Mutations in an antibody Fv against an ESAT-6-like protein

Target, an ESAT-6-like protein from Novacetimonas: MIDTTALIGVLNDYDAALLRSREAIQAAFEQLEQSWTMFATVYSGQAAEQFADMFNASVLKMRECNEAMDAIQKALQVRIEVLTRLDTAGAGI

Starting Fv, numbered sequentially along each chain: VH: QVQLVQSGAEVKKPGASVKVSCKVSGYTLRYLAIHWVRQAPGKGLEWMGGFRAFNGKAIYAQKFQGRVTMTEDTSTDTAYMELSSLRSEDTAVYYCATDGSPGGTGSWLDPWGRGTLVTVSS VL: QSALTQPPSASGSPGQSVTISCTGTSSDVLRFQQVSWYQQHPGKAPKLMIYEVSKRPSGVPDRFSGSKSGNTASLTVSGLQAEDEADYYCSSSLAFSRQRVFGTGTKVTVL

Backbone model:
């Protein structure tokens, strides 16, 4: 039997780790985009547009991944809220 | 549905400060990236700054660096923008808006608050 | 920061089409992968009409369409209706930058 307080703690820890992971992924893409903007200052025309399209395809995939992670975090918050209500009710006994 | 509810209109004198609030309802501020945009009467939209989701770090437009402070209180789901050393040209409607992609990785703003008129007059 | 250039006004009769341009500099090609358009009626907040160049949010009619070429984006409003009379703003940014650049705005009049 899992202690409700301990389970809430584990779920909060997982949520925090997911937030840190999402920030790290975003920071990595920001660095990649920054490198691309430097490339674009010296490389222009049709070839530059092709590279911009390829980079944008990566952006769209990253947004899909981020949406999935956001859905996980929403589900975690719902579960934490339910367990918190149960824990509070148990504390009254 | 996420909604952004802003504080009411303000009248200030030059040199004063103003702090505008933006309360999130229908979701938690924790997962949103709030931006602030102003619009002077008869003028266009001007980005002032915004938060990154996940770490609460604000980034300010260079024009406002040193005069603007943006903060968040996740316990009340309320974001704040404070502009100091007010001048007459700071008279504007101040909007809060959310990065439209979940978790703040979009390049668009949706939804928007209704705006807060700040009038600076002597 | 430089604003994006839009025509100050555009007009059309009911049922016609209006196209609004939004132009940056030649170095803005990557930023024009991430264009959004906003509609603003007098006294109201901006409303998102187009995001990611050509996508419509739920509830925006398909007579609003967006496109881009190089450092120019376009919003087309077809089948003009009276309620389309508003100010329209483009915005572009790098995908991971928090900074936003807005266009100068276009007042659309329905004749």
């Amino acid at each position: 039997m899992i202690d409700t307080t301990a389970l809430i703690g584990v779920l909060n820890d997982y949520d925090a780790a997911l937030l840190r992971s999402r920030e790290a992924i975003q920071a990595a893409f920001e660095q990649l985009e920054q490198s691309w903007t430097m490339f674009a200052t010296v490389y222009s025309g049709q070839a530059a547009e092709q590279f911009a399209d390829m980079f944008n395809a990566s952006v769209l995939k990253m947004r899909e991944c981020n949406e999935a992670m956001d859905a996980i975090q929403k589900a975690l918050q719902v579960r934490i809220e339910v367990l918190t209500r149960l824990d509070t009710a148990g504390a009254g006994i | 549905q996420v909604q952004l509810v802003q504080s009411g209109a303000e009248v200030k004198k030059p040199g004063a400060s103003v702090k505008v609030s933006c309360k999130v309802s229908g979701y938690t501020l924790r997962y949103l990236a709030i931006h602030w945009v102003r619009q002077a009467p008869g003028k266009g939209l001007e980005w002032m700054g915004g938060f990154r989701a996940f770490n609460g770090k604000a980034i300010y437009a260079q024009k406002f660096q040193g005069r603007v402070t943006m903060t968040e209180d996740t316990s009340t789901d309320t974001a704040y923008m404070e502009l100091s050393s007010l001048r007459s040209e700071d008279t504007a409607v101040y909007y809060c808006a959310t990065d439209g992609s979940p978790g703040g990785t979009g390049s668009w703003l949706d939804p928007w608050g209704r705006g807060t008129l700040v009038t600076v007059s002597s | 920061q430089s604003a994006l250039t839009q025509p100050p006004s555009a007009s059309g009769s009911p049922g016609q089409s209006v196209t609004i341009s939004c132009t940056g500099t030649s170095s803005d090609v990557l930023r024009f992968q991430q264009v959004s358009w906003y509609q603003q009626h007098p006294g109201k907040a901006p409303k998102l009409m187009i995001y990611e160049v050509s996508k419509r949010p739920s509830g925006v009619p398909d007579r609003f369409s967006g496109s881009k070429s190089g450092n120019t984006a376009s919003l087309t409003v077809s089948g003009l209706q009276a309620e389309d009379e508003a100010d329209y703003y483009c915005s572009s940014s790098l995908a991971f930058s928090r900074q936003r650049v807005f266009g100068t705005g276009t007042k659309v009049t329905v004749l």

The structures and binding effects below are plausible, but they were computed rather than measured.

1. Heavy N55H + heavy P102N + light Q33K. Heavy N55 had hydrogen-bonded to target E23, heavy P102 had met target N66, E67 and D70, and light Q33 had hydrogen-bonded to target D53 and N56. Predicted binding afterward: about unchanged. H55 and N102 merely rested against E23 and D70, while K33 found no lasting partner. New contacts from light F32 to target W36 and A40 may have offset the losses. The starting design remained the baseline.

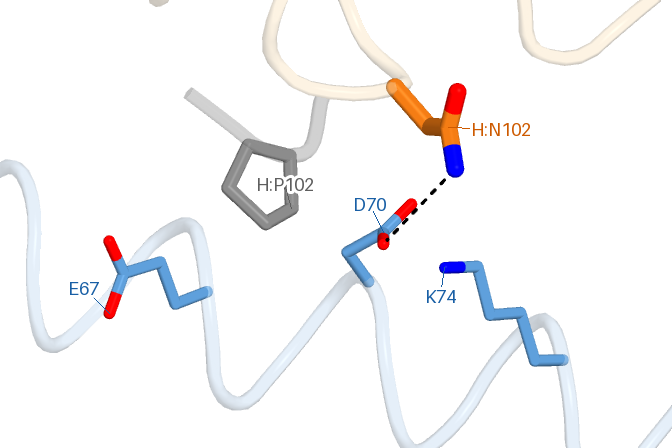
Heavy P102N near target E67, D70 and K74, with the old side chain gray, the new one orange and target residues blue. Each close-up shows one of several predicted models, with close polar atoms joined by dashes; the discussion ignores those that don't recur across predictions.

2. Heavy G106L. This CDR-H3 glycine had only grazed target R63. With the mutation, modelled binding got better. L106 lay against R63, and the heavy G103 backbone gained a hydrogen bond to target D70. Arginine has a nonpolar stem beneath its charged tip, which leucine could probably cover as glycine could not. This variant became the baseline.

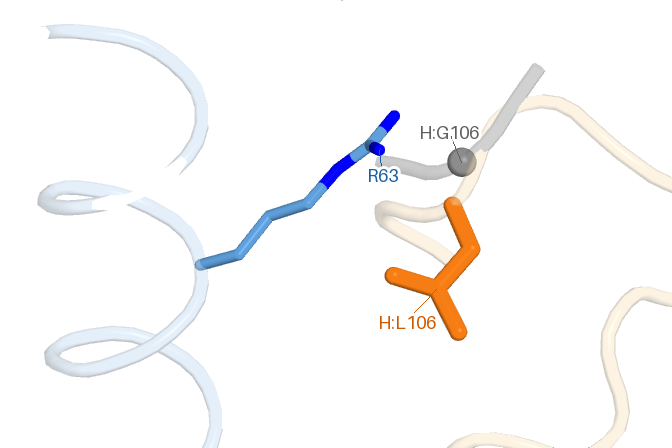
Heavy G106L beside target R63.

3. Heavy Y31I + light Q33Y + light A95W. Heavy Y31 had touched target D15, L19 and Q73, light Q33 had touched target N56, and light A95 had met target E33 and V59. The computed verdict was a loss in affinity. The pose shifted, with I31 now against target K74. Y33 hydrogen-bonded to target D53, and W95 spread across target N56, V59, L60 and R63, but CDR-H3 lost contacts with target D70. The larger rings may have gained local contact at the expense of the overall fit, though no mutation could be blamed individually. The baseline stayed.

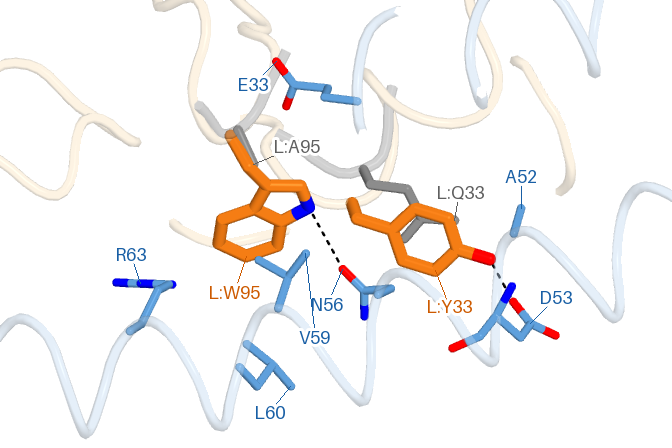
Light A95W and Q33Y with target E33, A52, D53, N56, V59, L60 and R63.

4. Heavy Y27V + heavy A53P + heavy S101R. The old residues had just brushed target K74, E23 and D70, respectively. The variant was predicted to be a tighter binder than the baseline. R101 formed a salt bridge with D70, P53 settled against target Q26, and V27 made no persistent contact. Charge pairing and closer packing were both reasonable explanations, but their shares were not separated. All three mutations joined heavy G106L in the baseline.

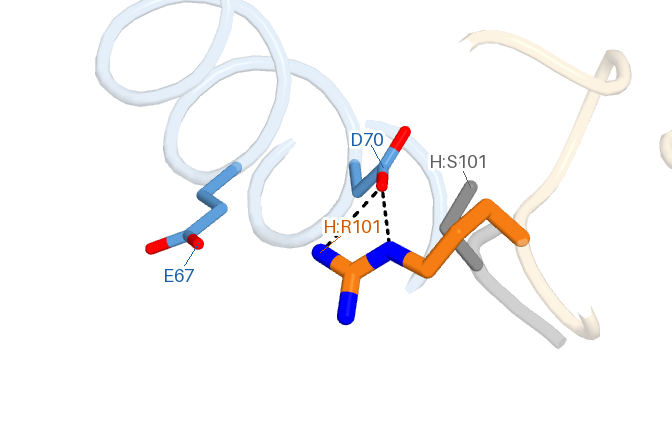
Heavy S101R near target E67 and D70.

5. Heavy T105E. The CDR-H3 threonine had sat against target Q26 and N66. Modelled binding after the change: greatly reduced. E105 kept only N66, and heavy P53 also lost Q26. A long, charged side chain probably suited this neutral polar site less well than compact threonine. The mutation was dropped.

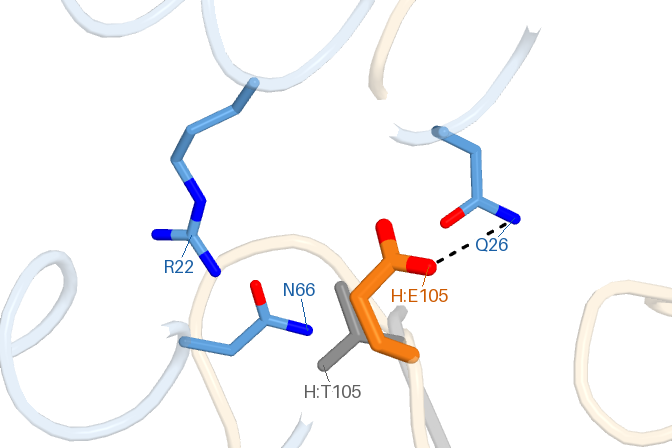
Heavy T105E with target R22, Q26 and N66.

6. Heavy Y31D. In the baseline, this CDR-H1 ring rested on target L19. Here, predicted binding got much worse. D31 paired with target K74 in a shifted pose, but the salt bridges from heavy R30 to target D15 and heavy R101 to target D70 disappeared, and R101 approached the like-charged target R63. The new ion pair apparently could not make up for these losses or for uncovering L19. Y31 was retained.

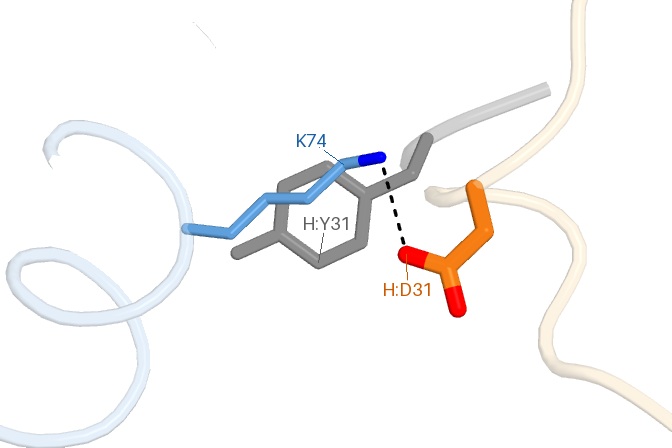
Heavy Y31D near target K74, with the old binder superimposed on the new pose.

7. Light Q33N. The CDR-L1 glutamine had lain against target A52 and hydrogen-bonded to target D53 and N56. The prediction was a large loss in affinity. N33 held no stable contact, the pose moved, and heavy N55 and S107 lost their hydrogen bonds. Asparagine carries the same amide on a shorter arm, so reach probably mattered. The long lysine in variant 1 had also lost contact without a net penalty, although its companion mutations may have masked one. The baseline stood.

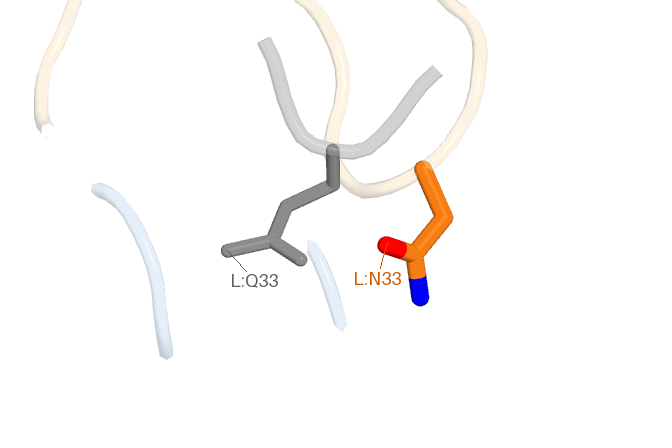
Light Q33N, with the old binder superimposed on the new pose and no target residue near enough to draw.

8. Heavy F54V + heavy T105A + heavy L106I. F54 had covered target L19, R22, E23 and Q26, T105 had met target Q26 and N66, and L106 had rested on target R63. The model made this a far looser binder than the baseline. In a displaced pose, V54 kept only L19 and E23, A105 scarcely reached the target, and I106 lost R63. Smaller or differently branched side chains likely filled these sites poorly, though their effects were confounded. None was kept.

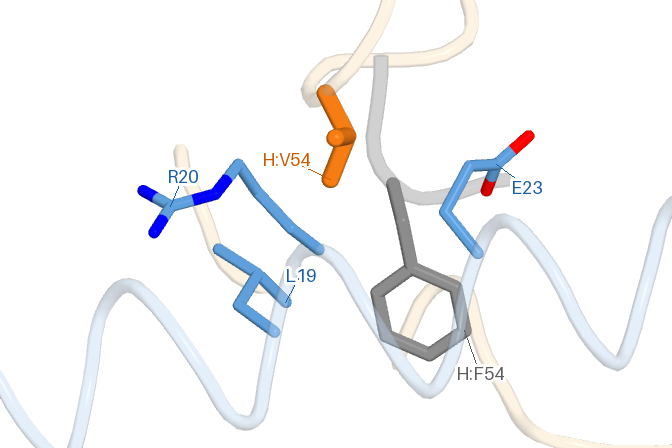
Heavy F54V near target L19, R20 and E23, with the old binder superimposed on the new pose.

9. Heavy Y31K + heavy R52K + light F96Y. Heavy Y31 had contacted target L19, and heavy R52 had skimmed target A27 and E30. Light F96, in CDR-L3, had nestled among target Q26, F29, E30, E33, F55, V59 and M62. Computed binding with these mutations: sharply reduced. K52 gained a salt bridge to E30, but K31 had no regular partner, Y96 lost F55, and the pose shifted. Uncovering L19 or bringing a hydroxyl into a largely nonpolar patch could each have contributed. The baseline was kept.

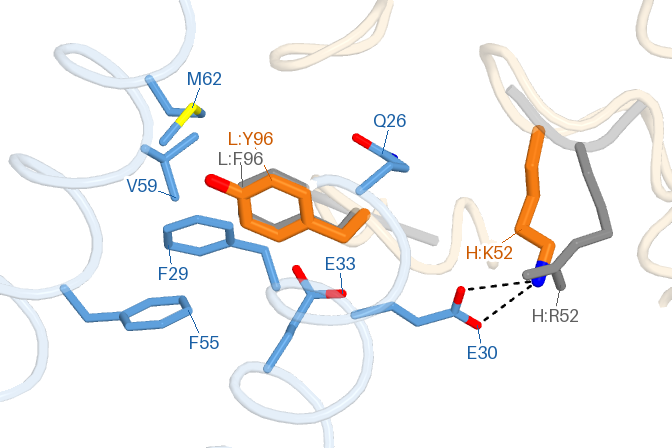
Light F96Y and heavy R52K with target Q26, F29, E30, E33, F55, V59 and M62.

10. Light L94G. This CDR-L3 leucine had leaned on target E33 and T37. With glycine there, expected binding got much worse. G94 hardly reached E33, and heavy L106 and S107 lost target R63, although light R31 gained a salt bridge to target E49. Removing the side chain probably cost packing and loosened the loop. L94 stayed.

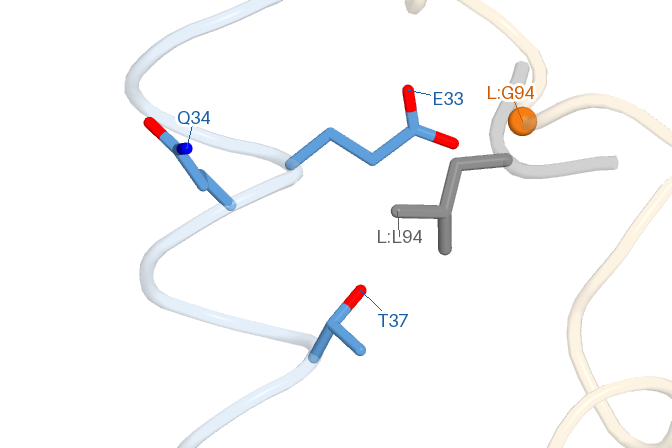
Light L94G beside target E33, Q34 and T37.

11. Light F96D. The phenylalanine had made the binder's broadest contact, including the hydrophobic target residues F29, F55, V59 and M62. The computed result was a large loss in affinity. No reliable pose emerged, so new contacts could not be assigned. Aspartate would presumably leave that patch unfilled while placing negative charge near target E30 and E33. The baseline did not change.

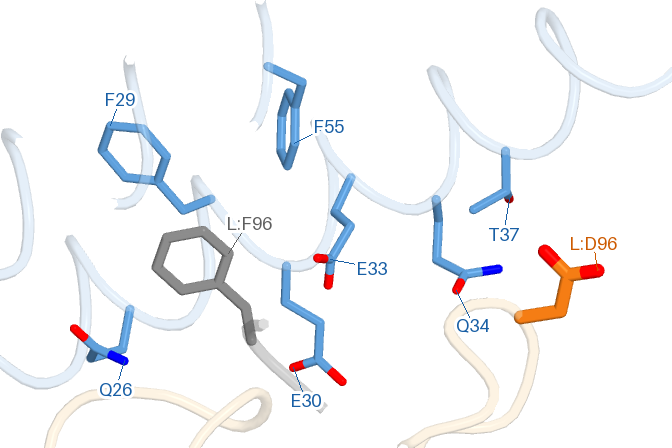
Light F96D superimposed on the earlier design's pose, with target Q26, F29, E30, E33, Q34, T37 and F55.

12. Light Q34F + light L94G + light Q99I. Light Q34 had hydrogen-bonded to target N56 and R63, light L94 had touched target E33 and T37, and light Q99 had no consistent contact. This was predicted to be a much looser binder. The pose shifted, F34 traded the hydrogen bonds for packing on target V59 and R63, G94 barely met E33, and I99 remained unengaged. L94G alone had already been very costly, so little could be inferred about the other two. The variant was set aside.

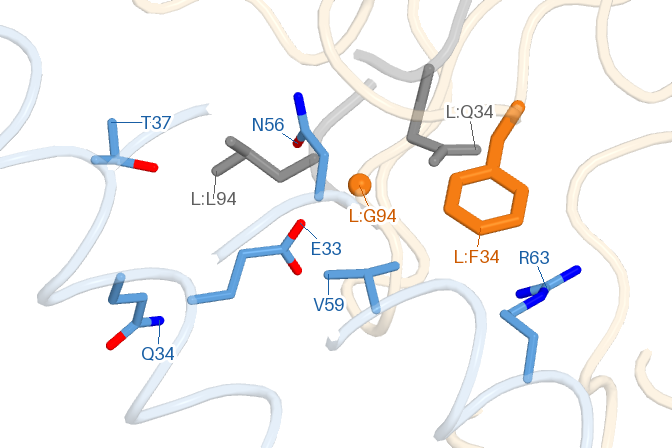
Light Q34F and L94G with target E33, Q34, T37, N56, V59 and R63.

13. Light Q33A. The baseline glutamine had linked CDR-L1 to target A52, D53 and N56. Predicted binding after the mutation: far weaker. A33 made no lasting contact, the binder moved, and heavy P53 and F54 came off target Q26. As with asparagine, a short side chain seemed unable to hold this edge of the interface. Q33 was retained.

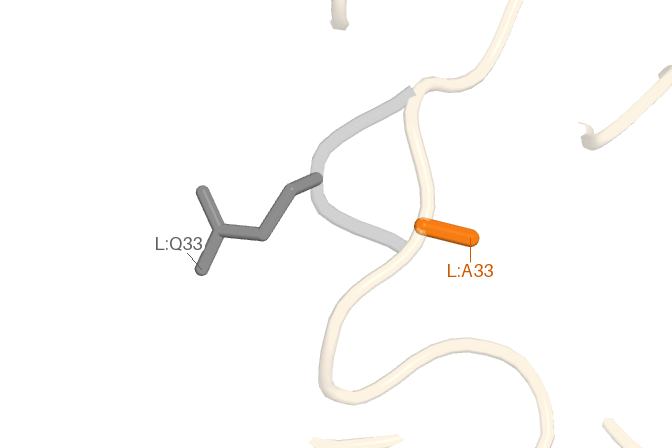
Light Q33A, with the old binder superimposed on the new pose and the target too distant to draw.

14. Heavy F54K. The CDR-H2 ring had spanned target L19, R22, E23 and Q26. With lysine, modelled binding got far worse. K54 found no steady partner, not even the acidic E23, and neighboring heavy P53 and N55 lost packing. Together with the reduced coverage by valine, this suggested that the site favored a broad, flat side chain. The baseline held.

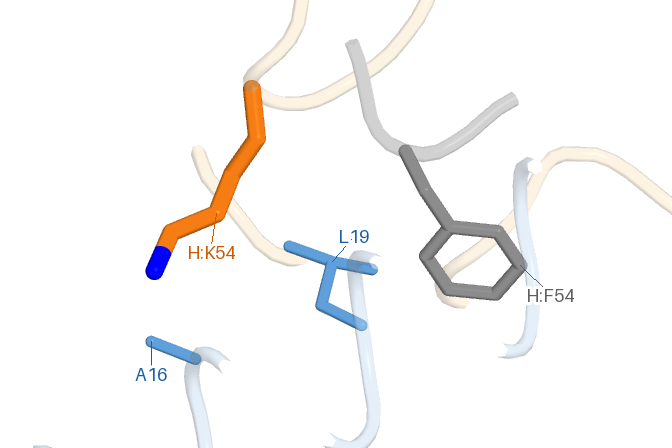
Heavy F54K near target A16 and L19, with the old binder superimposed on the new pose.

15. Heavy P102R. The CDR-H3 proline had rested against target D70. The prediction was a steep loss in affinity. R102 touched D70 without forming a salt bridge, and heavy R101 lost its own. Adjacent arginines may have interfered with each other. That would fit the apparent tolerance of asparagine in variant 1, before R101 was present, although loss of proline's rigidity could also have mattered. The mutation was not kept.

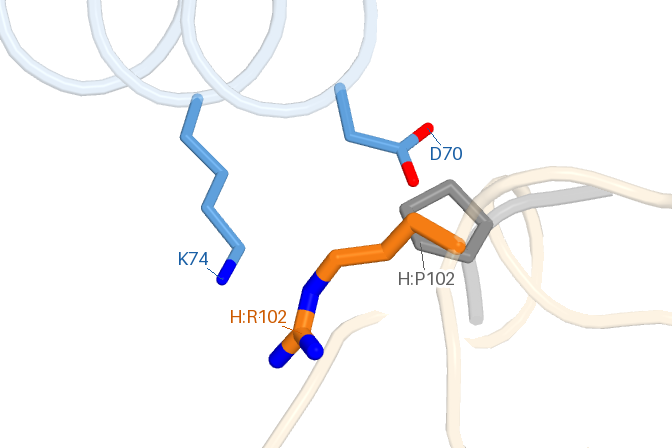
Heavy P102R near target D70 and K74.

The best design was variant 4, carrying heavy Y27V + A53P + S101R + G106L and an unchanged light chain. It had a confidently modelled interface and was predicted to bind far better than the start.

Final sequence: VH: QVQLVQSGAEVKKPGASVKVSCKVSGVTLRYLAIHWVRQAPGKGLEWMGGFRPFNGKAIYAQKFQGRVTMTEDTSTDTAYMELSSLRSEDTAVYYCATDGRPGGTLSWLDPWGRGTLVTVSS VL: QSALTQPPSASGSPGQSVTISCTGTSSDVLRFQQVSWYQQHPGKAPKLMIYEVSKRPSGVPDRFSGSKSGNTASLTVSGLQAEDEADYYCSSSLAFSRQRVFGTGTKVTVL

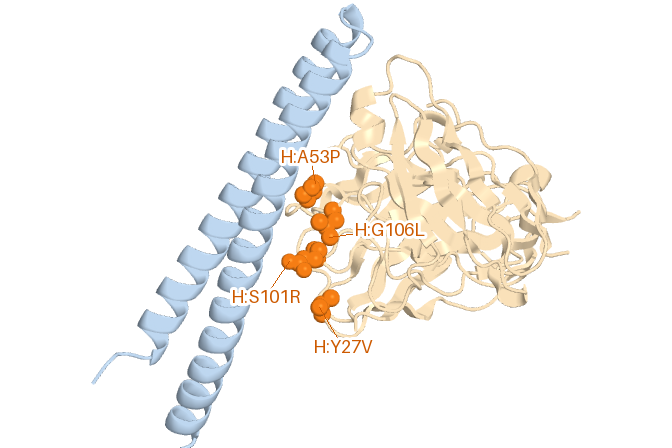
The final complex, with the target pale blue, the binder pale orange and side chains that differ from the start as orange spheres.

On this helical surface, the predictions favored aromatic and aliphatic cover: light F96 in the patch formed by target F29, F55, V59 and M62, heavy F54 and Y31 over target L19, light L94 against target E33 and T37, and heavy L106 along target R63. Polar positions did best with the right length, namely glutamine at light 33 for target D53 and N56, and compact threonine at heavy 105 between target Q26 and N66. The best model also paired heavy R30 with target D15, heavy R101 with target D70, and light E52 with target R63, though none of these bridges was tested alone. The predictions argued against replacing the contact rings with charged residues, shortening light 33 or 94, and placing glutamate at heavy 105 or another arginine at heavy 102. A new salt bridge or a larger contact was no assurance of a predicted gain when existing contacts were lost elsewhere.